The target is ubiquitin-related modifier 1: MSSKAKLEEIPITVDFSGGLEMLFDNQRRHSISLPAKDTEGKPVTIAFLIDYICKKLMKDPRTDLFVLDNHIRPGILVLINDADWELEGEEAYEIQPNDNILFVSTLHGG

The starting nanobody, numbered sequentially along its chain: QVQLVESGGGLVQVGGSLRLSCVVSGSVSYLLIIGWYRQAPGKRREMVADIDLDGEIDYAGSVKGRFTISRDNAKKTSYLQMNNVKPEDTGVYYCRLIYRGLYWGQGTQVTVSS

Predicted structure:
Amino acid sequence: MSSKAKLEEIPITVDFSGGLEMLFDNQRRHSISLPAKDTEGKPVTIAFLIDYICKKLMKDPRTDLFVLDNHIRPGILVLINDADWELEGEEAYEIQPNDNILFVSTLHGG
Amino acid sequence: QVQLVESGGGLVQVGGSLRLSCVVSGSVSYLLIIGWYRQAPGKRREMVADIDLDGEIDYAGSVKGRFTISRDNAKKTSYLQMNNVKPEDTGVYYCRLIYRGLYWGQGTQVTVSS
Repeated sequence: MSSKAKLEEIPITVDFSGGLEMLFDNQRRHSISLPAKDTEGKPVTIAFLIDYICKKLMKDPRTDLFVLDNHIRPGILVLINDADWELEGEEAYEIQPNDNILFVSTLHGG
Repeated sequence: QVQLVESGGGLVQVGGSLRLSCVVSGSVSYLLIIGWYRQAPGKRREMVADIDLDGEIDYAGSVKGRFTISRDNAKKTSYLQMNNVKPEDTGVYYCRLIYRGLYWGQGTQVTVSS
């Protein structure tokens, strides 16, 4: 086989909590498949996923409750397989098959 | 300052039951997501159960149907009812709170013996 017949895809689970689920029609858990590579042939990362979420998954037009200045809004924790993403490389973390990514807003109104 | 104190660990026979408690104190207005993790010797700490503010619960597949997580918001406490325990349930059980960050308790030992 001189070349691949189709692109590799990576299955992951993305969860939203702490009120963020309201941006996704109150659906907490999402099973999605990402391409393994971006358009430049580089492995997809959390940065790619955040953009994907805003463009493909979000049902509410208020994207500023999730992303501010092209970054996750302050007050939202990102957990990669139950670990704080700061320990995993934040936006640069290379997504792996069957990863569990949790976005949870810690700013909770009464 | 936020403190998590687990209690209720100990020795339990295979097939038996044990109830763990985690009391949260300090500058905490609510328990956004509270849960239980465990670590067996030589293994990574792994999720057992989580419960969020709306009462949505997630369990590890290995404990589903045997363990029950609950919370008492007035007492800022989470409970883990462990039923029909197995040898593989042995380990240190840690309470984890998501509030404005991640907070961990010191852990309580659970040992399942035949």

All structures and outcomes here were predicted by computation, and none was tested experimentally.

## Variant 1: Tyr30Glu

The binder's Tyr30, in CDR1, had no assignable contacts because the starting design could not be placed reliably on the target. Tyr30Glu was predicted to be deleterious. The placement remained uncertain, so no contact explained the result, and the start stayed the incumbent.

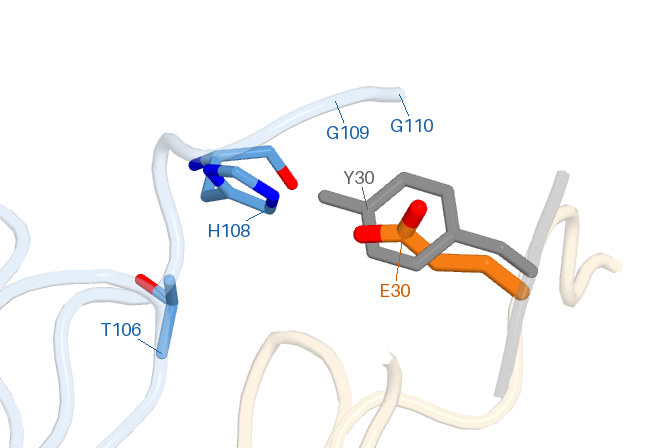
Tyr30Glu, with the old side chain in gray, the new one in orange, and target residues, including Thr106 and His108, in blue. The close-ups each come from a single predicted structure, whose polar contacts are dashed; the discussion ignores those that don't recur across predictions.

## Variant 2: Leu32Val

Leu32Val shortened a hydrophobic CDR1 side chain whose partners were likewise unknown. The mutation was expected to hurt and was dropped. The binder still had no dependable pose from which to infer a cause.

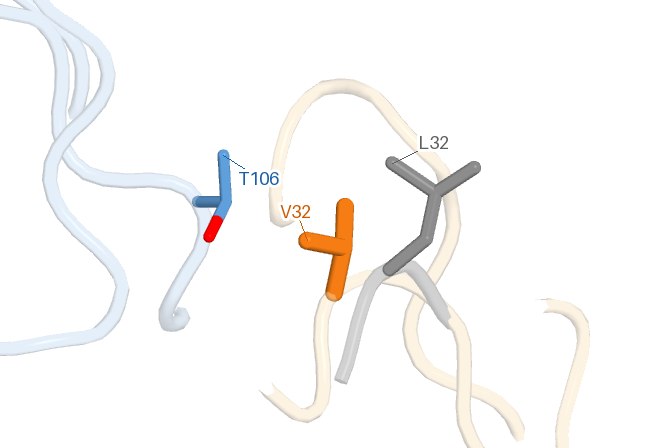
Leu32Val near target Thr106, with the old binder laid onto the new pose.

## Variant 3: Glu56Tyr

Glu56Tyr replaced a CDR2 carboxylate, also without known partners, with an aromatic ring. It was predicted to be strongly beneficial, and this variant became the incumbent. The binder now had a credible pose, with Tyr56 resting against the target's Arg28. A flat ring can cover an arginine side chain and attract its positive charge, which may have helped settle the interface.

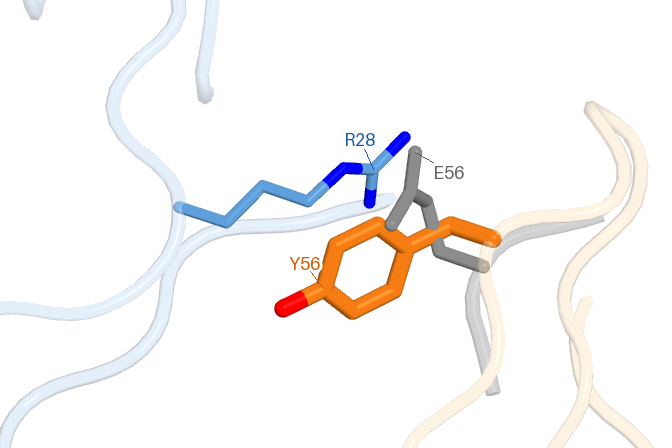
Glu56Tyr and target Arg28.

## Variant 4: Asp52Asn

In CDR2, Asp52 formed a salt bridge with the target's Arg28. Asp52Asn, which kept the size but removed the charge, was expected to hurt. The binder adopted a different pose, in which Asn52 lay against the target's Gly18 and hydrogen-bonded to its backbone. These contacts apparently could not replace the ion pair, and Asp52 stayed.

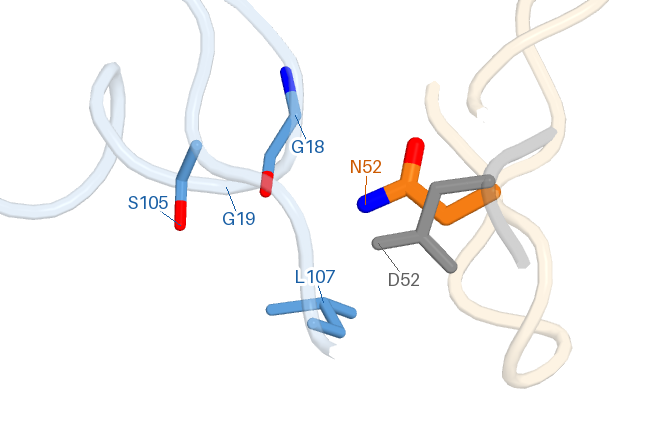
Asp52Asn near target Gly18 and Gly19, with the old binder laid onto the new pose.

## Variant 5: Arg96Val

The binder's Arg96, in CDR3, made a salt bridge with Asp82 in a target loop. Arg96Val was predicted to be highly deleterious and was rejected. No reliable pose remained. Valine has neither arginine's reach nor its charge, so the mutation probably removed an anchor.

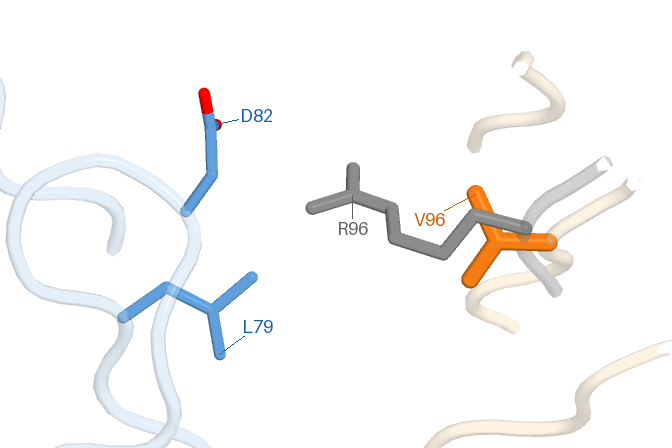
Arg96Val with target Leu79 and Asp82.

## Variant 6: Tyr56Phe/Tyr99His

Two binder tyrosines changed together: Tyr56, which lay against the target's Arg28, and Tyr99 in CDR3, which grazed the target's Thr106. The pair was expected to hurt, and neither mutation was kept. Phe56 still covered Arg28, while His99 made no consistent target contact. The cost could have come from the missing hydroxyl at 56, the altered ring at 99, or both.

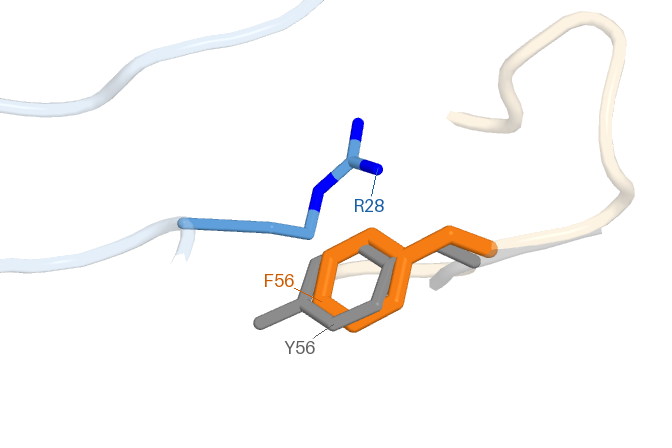
Tyr56Phe and target Arg28.

## Variant 7: Ile33His

Ile33, in CDR1, only brushed Ser17 and Val104 on the target's strands. Ile33His was predicted to be beneficial and joined Tyr56 in a new incumbent. His33 formed a hydrogen bond with Ser17. The gain plausibly came from giving that hydroxyl a polar partner, which isoleucine could not provide.

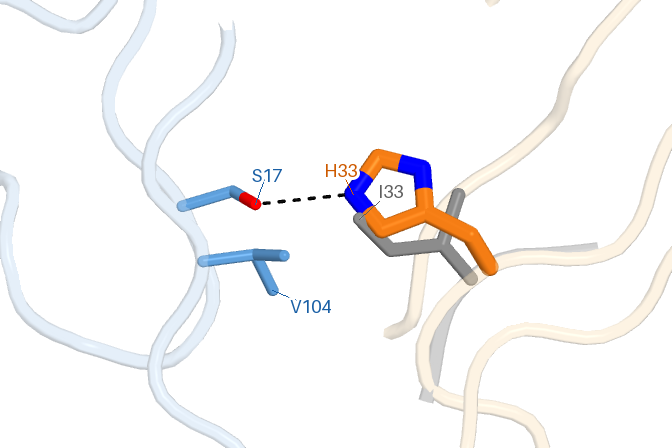
Ile33His with target Ser17 and Val104.

## Variant 8: Asp52Glu

Asp52Glu lengthened the binder side chain that paired with the target's Arg28, preserving its charge. The prediction was strongly deleterious, so the incumbent stood. The binder could no longer be placed with confidence. Negative charge alone seemed insufficient, perhaps because the extra methylene pushed the carboxylate out of position.

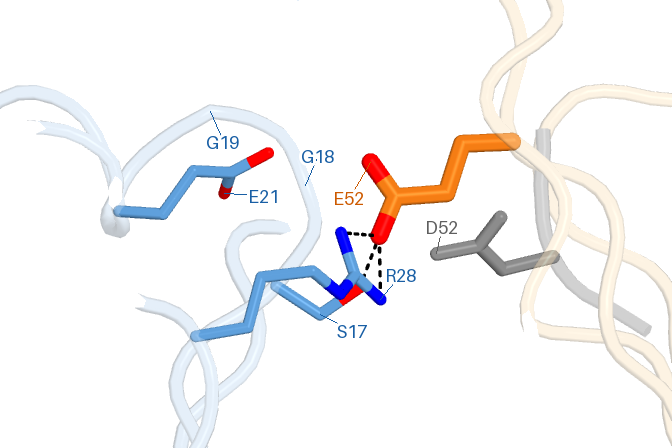
Asp52Glu with target Ser17, Glu21 and Arg28.

## Variant 9: Asp52Thr

The same salt bridge to the target's Arg28 was tested with a small, neutral, branched residue. Asp52Thr was expected to hurt badly and was discarded. It too left the pose uncertain. Together, the asparagine, glutamate and threonine results suggested that this position needed both aspartate's charge and its length.

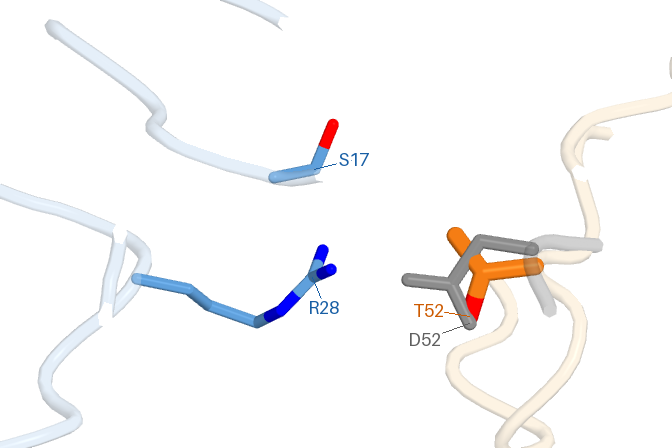
Asp52Thr near target Ser17 and Arg28, with the variant laid onto the earlier design's pose.

## Variant 10: Tyr56Glu/Gly101Thr

This variant restored glutamate in place of Tyr56, the ring against the target's Arg28, and added a side chain at CDR3's Gly101, which lightly touched the target's Leu77. The combination was predicted to be very deleterious and was not retained. The pose became unreliable. Variant 3 made the loss of tyrosine a likely cause, although threonine's contribution could not be separated.

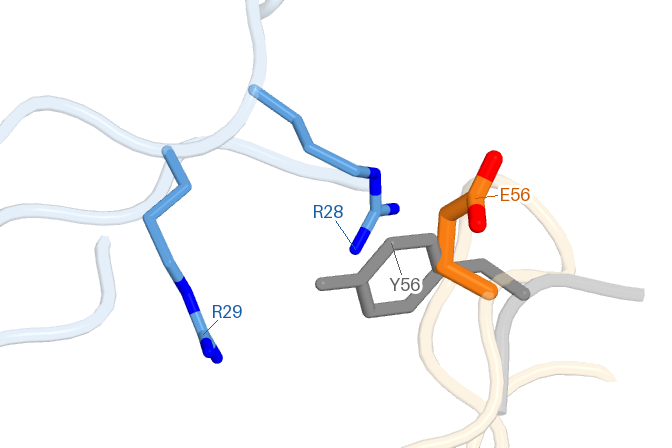
Tyr56Glu near target Arg28 and Arg29, with the variant laid onto the earlier design's pose.

## Variant 11: Arg100Tyr

Arg100, in CDR3, made only glancing contact with the target's Thr106. Arg100Tyr was expected to hurt substantially, and the incumbent was unchanged. Tyr100 actually sat more fully against Thr106, so the contacts did not explain the loss. Added packing was no guarantee of a better prediction.

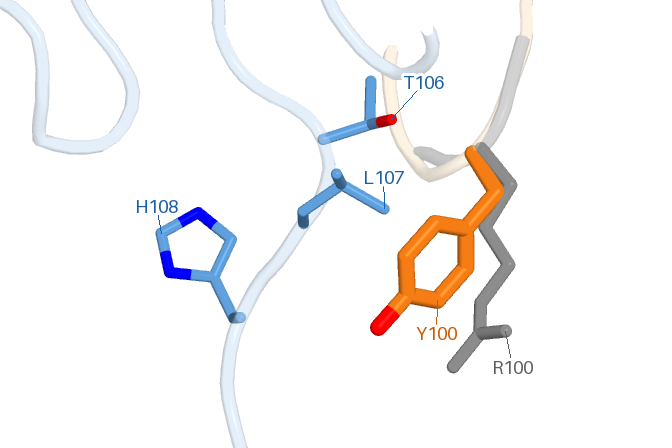
Arg100Tyr with target Thr106, Leu107 and His108.

## Variant 12: Tyr56Ile

Tyr56Ile exchanged the ring lying on the target's Arg28 for a branched aliphatic group. A strongly deleterious effect was predicted, and Tyr56 stayed. No convincing pose survived. Since tyrosine and phenylalanine both maintained the contact, whereas glutamate and isoleucine left the placement uncertain, an aromatic face seemed to matter more than hydrophobicity alone.

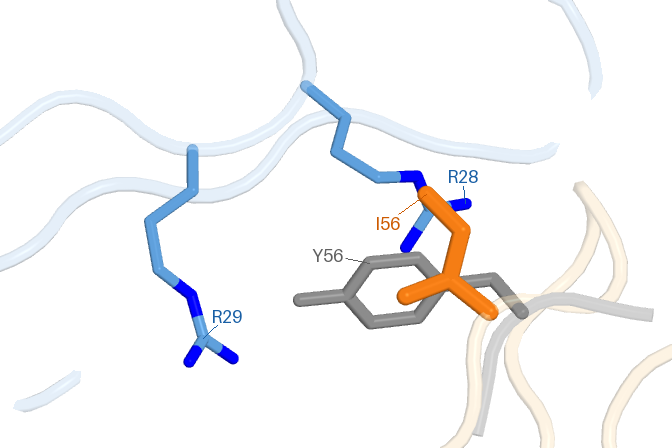
Tyr56Ile near target Arg28 and Arg29, with the variant laid onto the earlier design's pose.

## Variant 13: Leu32Thr

In the incumbent, the binder's Leu32 nestled against the target's Val104, Thr106 and His108. Leu32Thr was expected to hurt severely and was set aside. The binder's position again became uncertain. Threonine, like the valine tried earlier, is shorter and branches close to the backbone, so leucine's nonpolar reach was probably important.

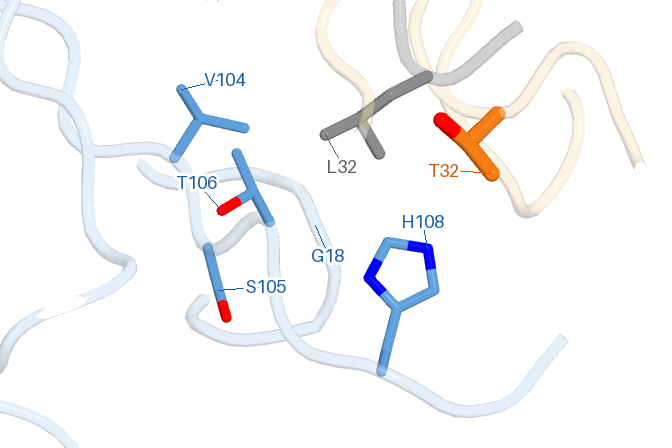
Leu32Thr with target Val104, Thr106 and His108.

## Variant 14: Arg100Glu/Gly101Arg

These adjacent CDR3 positions were marginal to the interface, with Arg100 skimming the target's Thr106 and Gly101 its Leu77. The double mutation was predicted to be beneficial, and both changes entered the incumbent. Glu100 lightly touched Leu77 and Thr106, and Arg101 lightly touched Leu77. Such faint contacts did not account for the gain, and neither mutation could be credited alone.

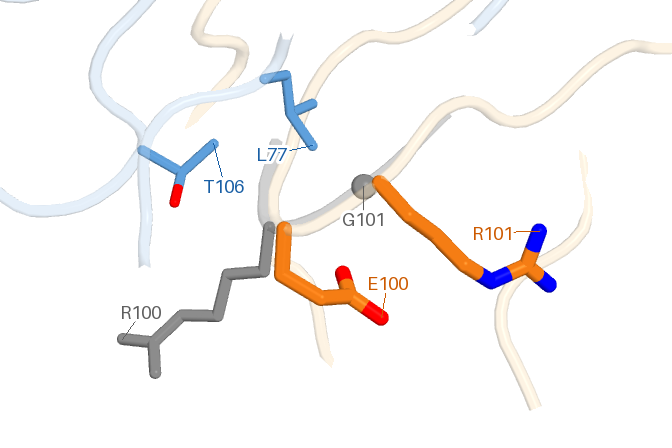
Arg100Glu/Gly101Arg with target Leu77 and Thr106.

## Variant 15: Arg96Phe

The binder's Arg96 now engaged the target's Asp82 through both a salt bridge and a hydrogen bond to its backbone. Arg96Phe was expected to hurt greatly, so arginine was retained. As with valine, no trustworthy pose emerged. Bulk apparently could not substitute for a positive charge and hydrogen-bond donors.

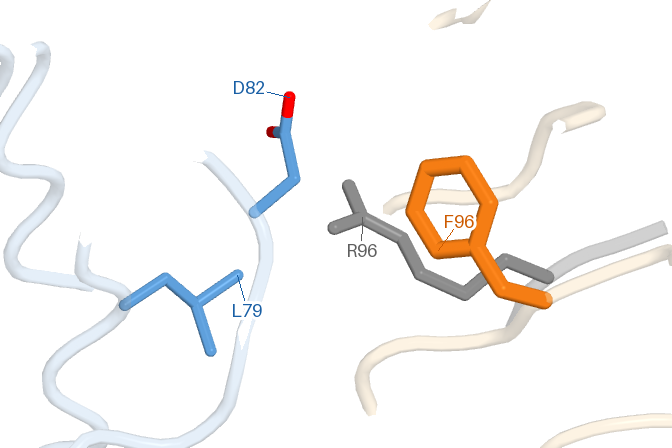
Arg96Phe with target Leu79 and Asp82.

## Variant 16: Leu102Phe

The binder's Leu102, in CDR3, rested on the target's Leu79 and Asp84. Leu102Phe was predicted to be highly deleterious and was rejected. Phe102 kept those partners and reached the target's Leu77, while the binder's His33 gained packing against the target's Val104. However, the salt bridge from binder Arg96 to target Asp82 disappeared. The larger ring may have shifted the interface enough to trade an important ion pair for less useful packing.

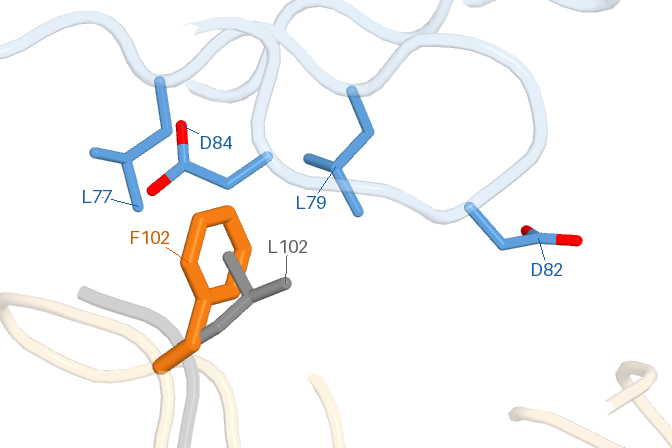
Leu102Phe with target Leu77, Leu79, Asp82 and Asp84.

## Variant 17: Tyr99Val

The binder's Tyr99 just reached the target's Leu77 and Thr106. Tyr99Val was expected to hurt, leaving the incumbent in place. Val99 retained only a faint contact with Thr106. Tyrosine may have supported the edge of the interface or the shape of CDR3, but these sparse contacts did not settle the cause.

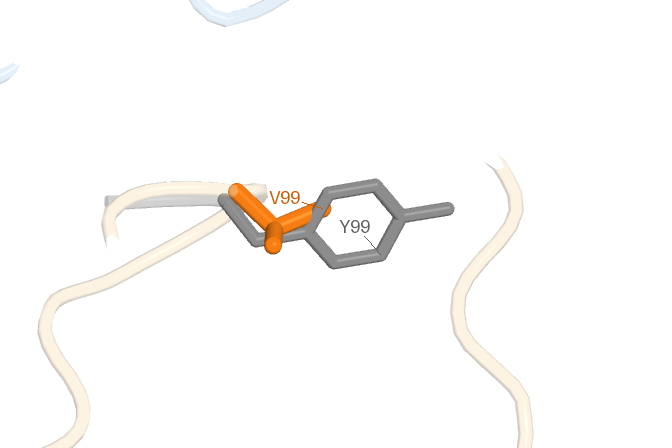
Tyr99Val, with no target residue close enough to be drawn.

## The best design

Variant 14 was best overall, carrying Ile33His/Glu56Tyr/Arg100Glu/Gly101Arg. It was predicted to be far better than the start and had a confidently modelled interface.

Its sequence: QVQLVESGGGLVQVGGSLRLSCVVSGSVSYLLHIGWYRQAPGKRREMVADIDLDGYIDYAGSVKGRFTISRDNAKKTSYLQMNNVKPEDTGVYYCRLIYERLYWGQGTQVTVSS

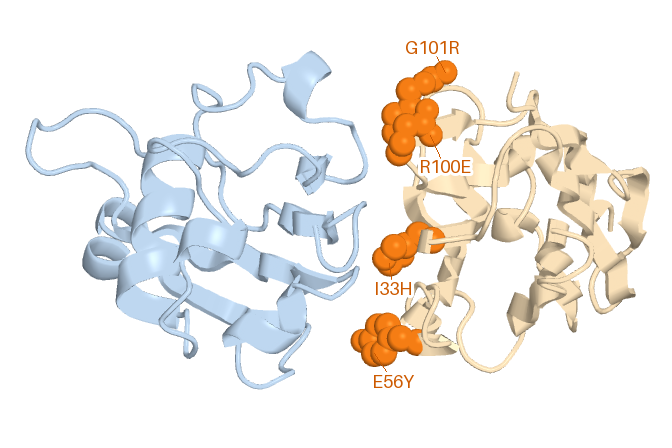
The final complex, with the target in pale blue, the binder in pale orange, and side chains that differ from the start as orange spheres.

## What the target wants

The predictions favored a binder that met two charged sites precisely. The target's Arg28 was best served by a short carboxylate at binder position 52 and an aromatic ring, tyrosine in the best design, at 56. The target's Asp82 called for arginine at 96. Alongside these, the predictions favored histidine at 33 to hydrogen-bond with target Ser17, leucine at 32 against target Val104 and Thr106, and leucine at 102 against target Leu79 and Asp84. At the margin, they preferred keeping the binder's Tyr99 and adopting Glu100 and Arg101 as a pair.

Other modelled contacts were less well tested. The binder's Tyr30 hydrogen-bonded to the backbone of target Thr106, framework Tyr37 packed against and hydrogen-bonded to target Asp82, and the binder's Asp58 formed a salt bridge with target Arg29. The binder's Asp54 lay near the like-charged target Glu21, a possible liability that was never probed.

The predictions argued against neutralizing or lengthening the binder's Asp52, making Arg96 hydrophobic, losing the ring at 56, shortening Leu32, or placing tyrosine at 100 or phenylalanine at 102. They favored preserving the salt bridges to Arg28 and Asp82 over adding packing at their expense.